Target, a ComF family protein from an Acidimicrobiia bacterium (possibly a single domain of it): MVGGALVVRGAFAHIGMAKRLVHDLKYRGLVGRVTALAPTMATNLPADAAVLVPVPRSVVRRLQLGIDPGLELALAVSGLTGLPVGRDLAPPLWRARHAGKGRDRRAPVRFTARRPSRSGTVIVDDVVTTGATLVAAHRALGPGVIGAITATSAGV

Starting binder: MSKEELLKEGKKVYKEEIKETKDKEEKENLKNIELKVSKDGNLQLILKSEKDIKAAVQLMVRLLKVGLPSEFVI

The site has two parts. The binder's third strand pairs with the target strand running from L6 to R9, while its third helix lies across the target loops containing F12 to I15, V128 to G131 and S153 to V156. All structures and outcomes here are computed predictions, untested by experiment. Mutations are always in the binder, and each is made in the running best, initially the starting sequence.

## Design 1: F72W

Binder F72, in the third strand, packs against target V8 and shares a backbone hydrogen bond with it. F72W is strongly disfavored by the calculation. No reliable binding arrangement emerges, perhaps because the larger indole ring does not fit beside the paired strands.

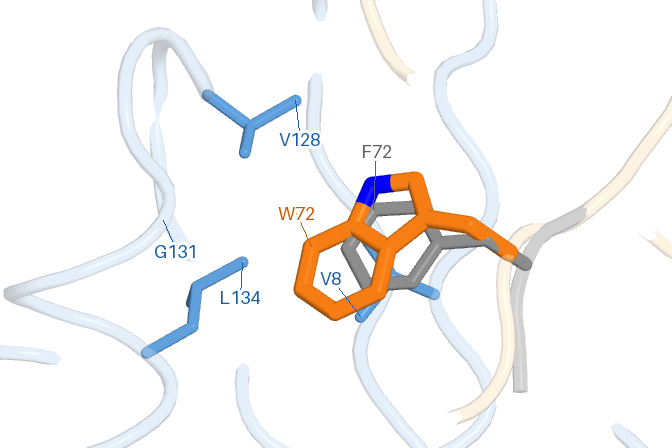
F72W near target V8, V128, G131 and L134, with the old side chain gray, the new one orange and target residues blue. Dashes in these pictures mark polar contacts in a single prediction; the text follows the consensus of the predictions, so the two can differ.

## Design 2: V61M

V61M replaces a valine in the third helix that rests against target S153 and A154. Predicted affinity falls sharply, and the model cannot place the binder with confidence. A long, flexible methionine may be a poor shape for this stretch of loop.

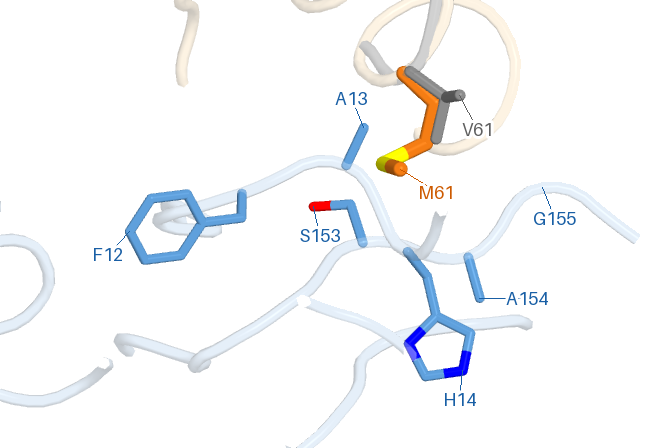
V61M overlaid on the earlier design's pose, near target A13, H14, S153 and A154.

## Design 3: I53F+I74L

Binder I53 lies against target T130 and G131, while I74 packs against target L6 and hydrogen bonds to its backbone. Together, I53F+I74L is expected to hurt badly. The complex has no dependable structure. Phenylalanine might crowd the loop, or leucine might unsettle the strand, but this design cannot separate the two.

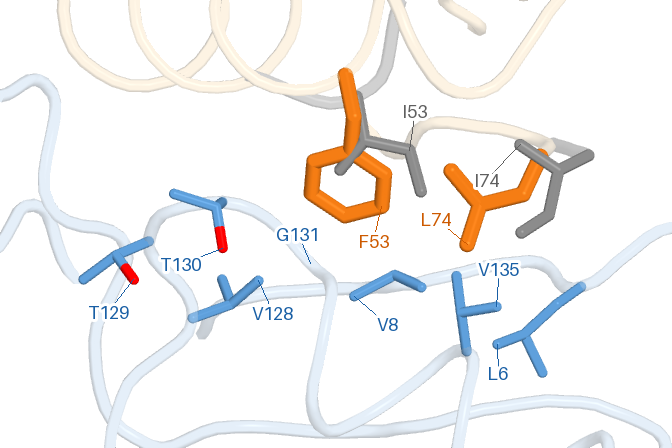
I53F+I74L with target L6, V8, T130, G131 and V135.

## Design 4: Q58N+V61H

Binder Q58 touches target G155 and hydrogen bonds to the backbone of V156. One helical turn away, V61 meets target S153 and A154. With Q58N+V61H the modelled interaction gets stronger, and this becomes the running best.

N58 keeps the bond to V156. H61 contacts target A13, H14, A154 and G155 and hydrogen bonds to the backbone of S153 and G155. Binder V57 gains a backbone hydrogen bond to S153, while E50 and I53 loosen their packing. Polar side chains plausibly suit these loops' exposed backbone, though neither mutation can be credited alone.

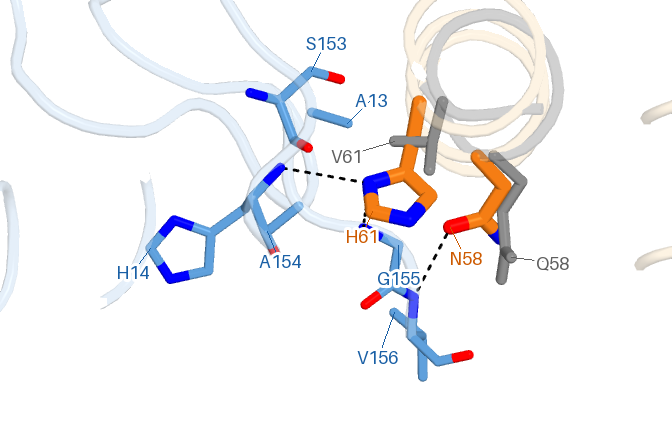
Q58N+V61H with target A13, H14 and S153 to V156.

## Design 5: E50V

In the running best, binder E50 only grazes target M1 and V135 from the third helix. E50V is predicted to destabilize the complex. Valine just brushes M1, so the contacts explain little. Its poorer helix propensity may matter, as may the loss of negative charge near target R139, which formed a salt bridge with E50 in the starting design.

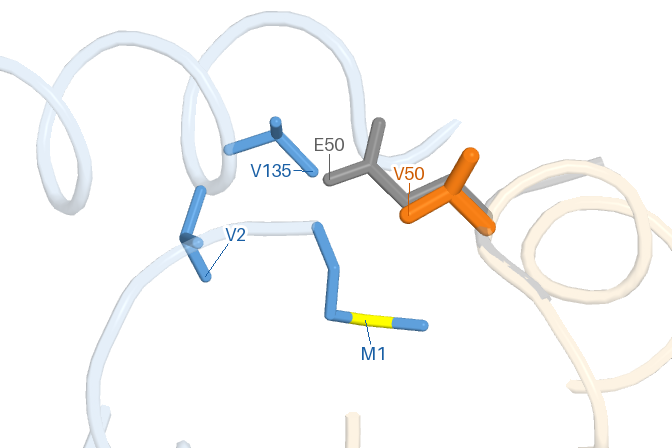
E50V with target M1, V2 and V135.

## Design 6: I74L

I74L now appears alone. The binder's terminal isoleucine hydrogen bonds to the backbone of target L6 and at this stage packs against L6, V8 and V135. Predicted affinity falls. Leucine retains both interactions with L6 but loses V8 and V135, while binder V73 picks up target V7. Leucine lacks isoleucine's branch at the beta carbon, which may make it less suited to this strand.

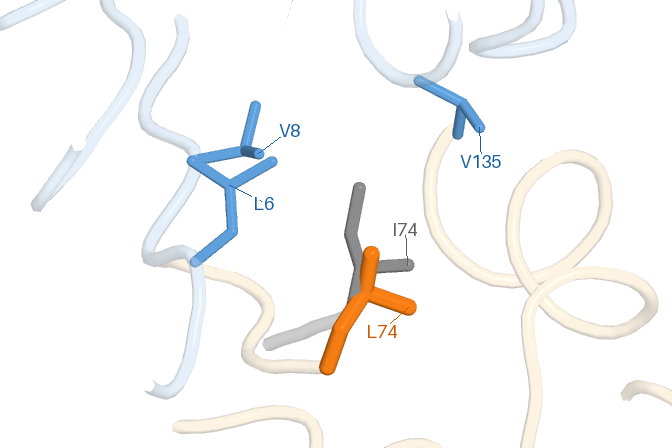
I74L with target L6, V8 and V135.

## Design 7: L64Q

Binder L64, in the third helix, sits against target F12 and A13. The modelled interaction gets much weaker with L64Q, and no convincing complex forms. A likely reason is that the polar amide cannot replace leucine against these nonpolar side chains.

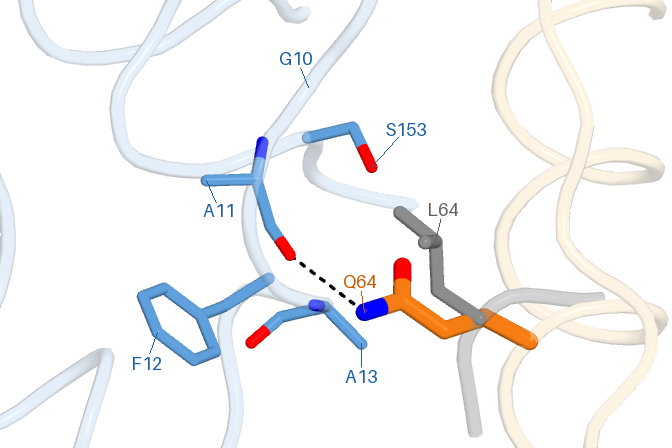
L64Q with target G10 to A13 and S153.

## Design 8: L64F

L64F puts an aromatic ring in place of the same leucine, next to target F12 and A13. The calculation strongly disfavors it. Again the binder's placement is uncertain. Since polar and aromatic replacements both fare poorly, the position probably needs leucine's size and shape as well as its hydrophobicity.

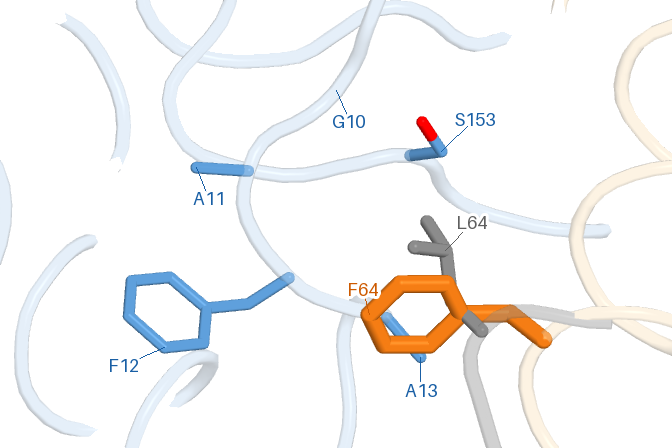
L64F with target G10 to A13 and S153.

## Design 9: I53M+H61N

Binder I53 now makes only glancing contact with target T130, G131 and V135, whereas H61 lies among A13, H14, A154 and G155 and bonds to the loop backbone. I53M+H61N is predicted to destabilize the complex severely. No trustworthy structure is available to explain why. Asparagine may not fill the space as histidine or valine does, but the methionine could equally be responsible.

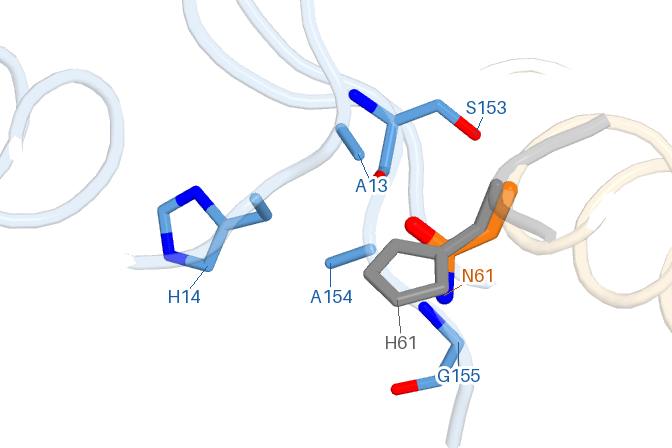
The H61N mutation with target A13, H14 and S153 to G155.

## Design 10: N58D

Binder N58 hydrogen bonds to the backbone of target V156. N58D, which keeps the size but adds a negative charge, is expected to hurt. Aspartate touches target G155 and loses the bond, although binder M60 and L64 gain contacts with target R9 and G10, respectively. The V156 backbone probably needs a hydrogen bond donor, which asparagine and glutamine offer and aspartate does not.

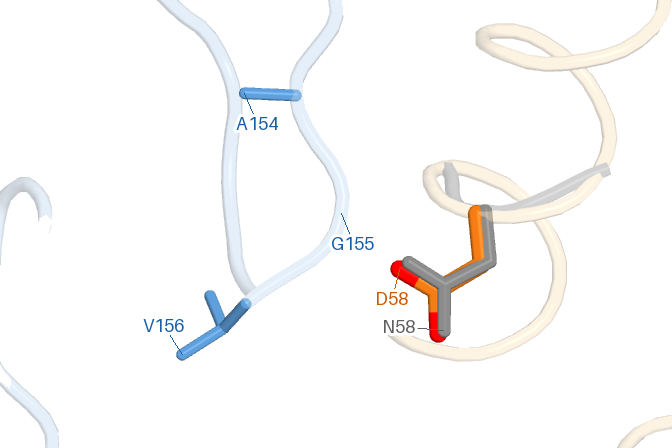
N58D with target A154, G155 and V156.

## Design 11: V57Q

Binder V57, in the third helix, packs against target V128 and T129, and its backbone hydrogen bonds to S153. Predicted affinity drops steeply with V57Q. The binder adopts a different pose, in which glutamine hydrogen bonds to target T40. This suggests that the original site has no place for a longer, polar side chain here.

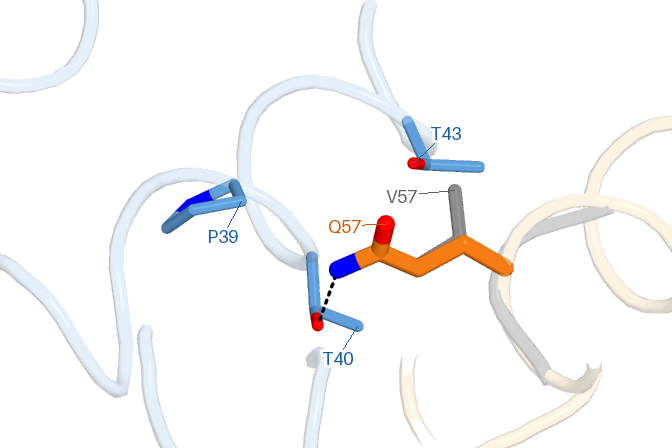
V57Q with the two binders superimposed, showing target P39, T40 and T43.

## Design 12: N42F

Binder N42 lies in the second strand and scarcely reaches target R9. N42F is strongly favored by the calculation and becomes the running best, retaining Q58N+V61H.

The phenylalanine packs against target R9 and N44. Binder D40 also gains a salt bridge with R9, and L64 gains contact with target G10. Aromatic rings pack well against arginine, so F42 may both extend the interface and hold R9 where acidic partners can reach it.

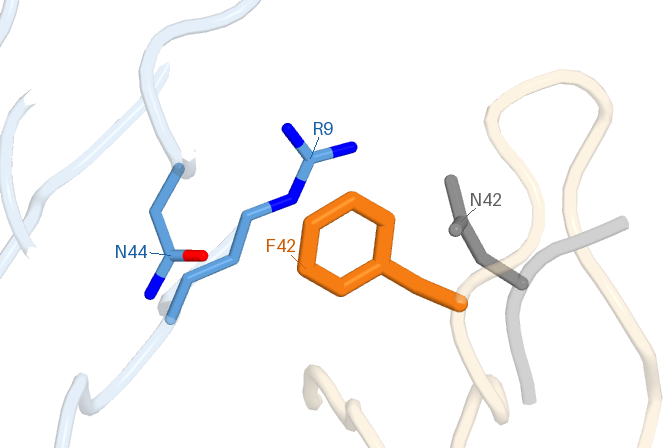
N42F with target R9 and N44.

## Design 13: E71D

Binder E71, in the third strand, packs against target V7 and R9 and forms a salt bridge with R9. Shortening it through E71D makes the modelled interaction weaker. Aspartate keeps all these interactions, so the contacts do not account for the result. It may reach R9 with poorer geometry, and it is generally less comfortable in a strand.

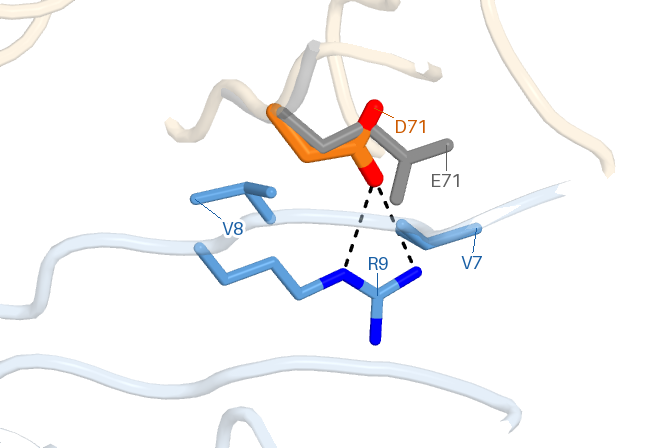
E71D with target V7, V8 and R9.

## Design 14: F72K

F72K replaces the ring lying against target V8 with a flexible, charged chain. It is expected to hurt considerably. The pose changes, with K72 keeping the backbone bond to V8 but losing the packing and hydrogen bonding to the backbone of target T129. Taken with F72W, this suggests that backbone pairing is insufficient without a nonpolar side chain of suitable size.

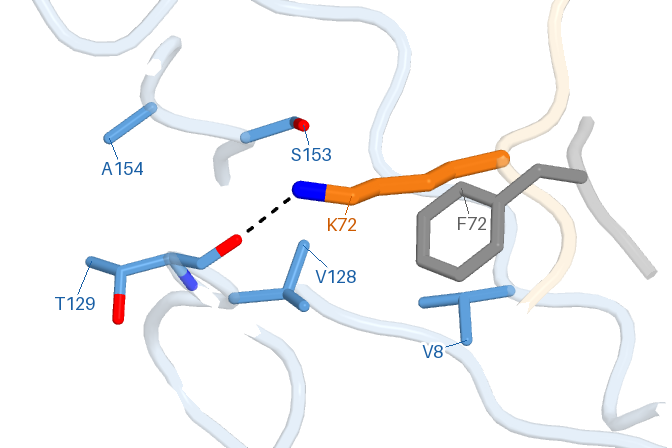
F72K with target V8, V128, T129, S153 and A154.

## Design 15: H61V

Binder H61 currently contacts target A13, H14 and G155 and hydrogen bonds to the backbone of H14, S153 and G155. H61V restores the starting residue, and predicted affinity is essentially unchanged. The running best keeps histidine.

Valine returns to target S153 and A154. Binder I53 regains target T130 and G131, V57 trades its hydrogen bond to S153 for packing, and L64 loses G10. The two arrangements apparently compensate for each other, so histidine's hydrogen bonds bring no clear net advantage in this background.

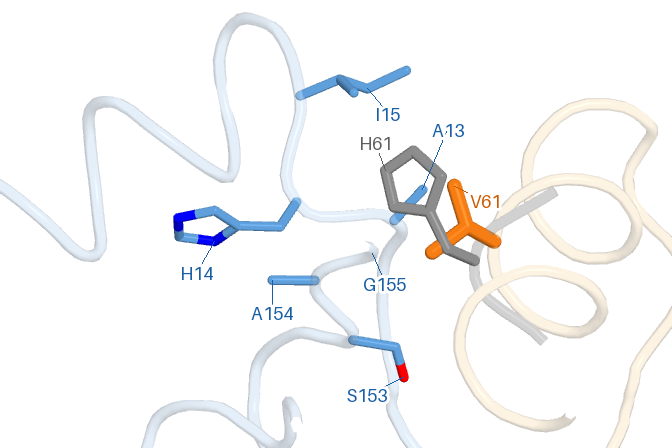
H61V with target A13 to I15 and S153 to G155.

## Design 16: I74V

I74V trims a carbon from the isoleucine that packs against target L6, V8 and V135. The mutation is predicted to stabilize the complex and is carried into the running best.

Valine keeps the backbone bond to L6 but gives up that packing, while binder F72 gains target V128 and V73 gains V7. I74L also lost V8 and V135, so those contacts alone cannot explain the opposite outcomes. A smaller residue that remains beta-branched may let the strand settle more closely.

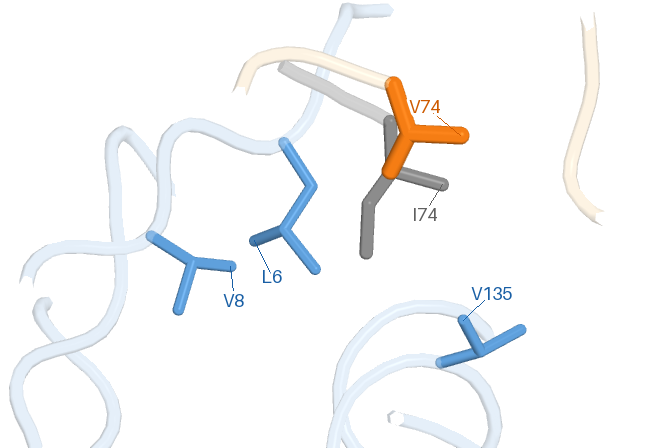
I74V with target L6, V8 and V135.

## Design 17: E71M+V73I

Binder E71 and V73 both touch target V7, and E71 also packs against and forms a salt bridge with R9. With E71M+V73I, the modelled interaction gets far weaker. Both residues keep their packing partners, but the salt bridge disappears. Its loss is a plausible cause, although a contribution from the bulkier isoleucine cannot be excluded.

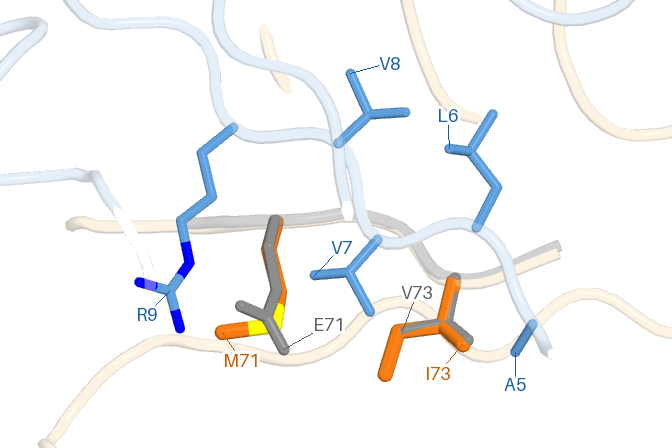
E71M+V73I with target A5 to R9.

The best design overall is design 16, which carries N42F+Q58N+V61H+I74V. The calculation favors it strongly over the starting binder and models its interface with confidence.

Final binder: MSKEELLKEGKKVYKEEIKETKDKEEKENLKNIELKVSKDGFLQLILKSEKDIKAAVNLMHRLLKVGLPSEFVV

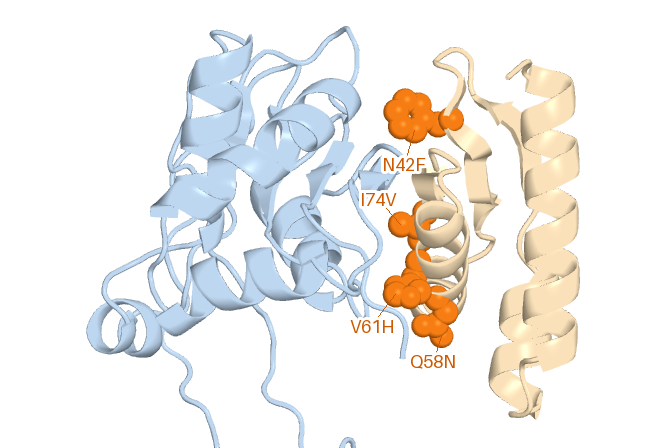
The whole final complex, with the target pale blue, the binder pale orange and side chains that differ from the start as orange spheres.

For this target, the predictions favor a binder strand that pairs with the backbone of target L6 and V8. Phenylalanine suits binder position 72, against target V8 and V128, and a small, beta-branched valine suits position 74. Target R9 is best met by an aromatic ring at binder position 42, which gives the largest predicted gain, together with acidic D40 and E71.

Along the binder helix, the predictions favor valine at 57 against target V128 and T129, leucine at 64 against F12 and A13, and an amide at 58 that can bond to the V156 backbone. Glutamate at 50 is worth keeping, and it pairs with target R139 in the final model. Position 61 accepts histidine or valine.

The calculation disfavors bulkier or polar replacements at binder positions 57, 64 and 72, as well as valine at 50, aspartate at 58 or 71, methionine at 61 and leucine at 74. Mutations at 53 and 73, H61N and E71M appear only in disfavored pairs, so their individual effects remain unresolved.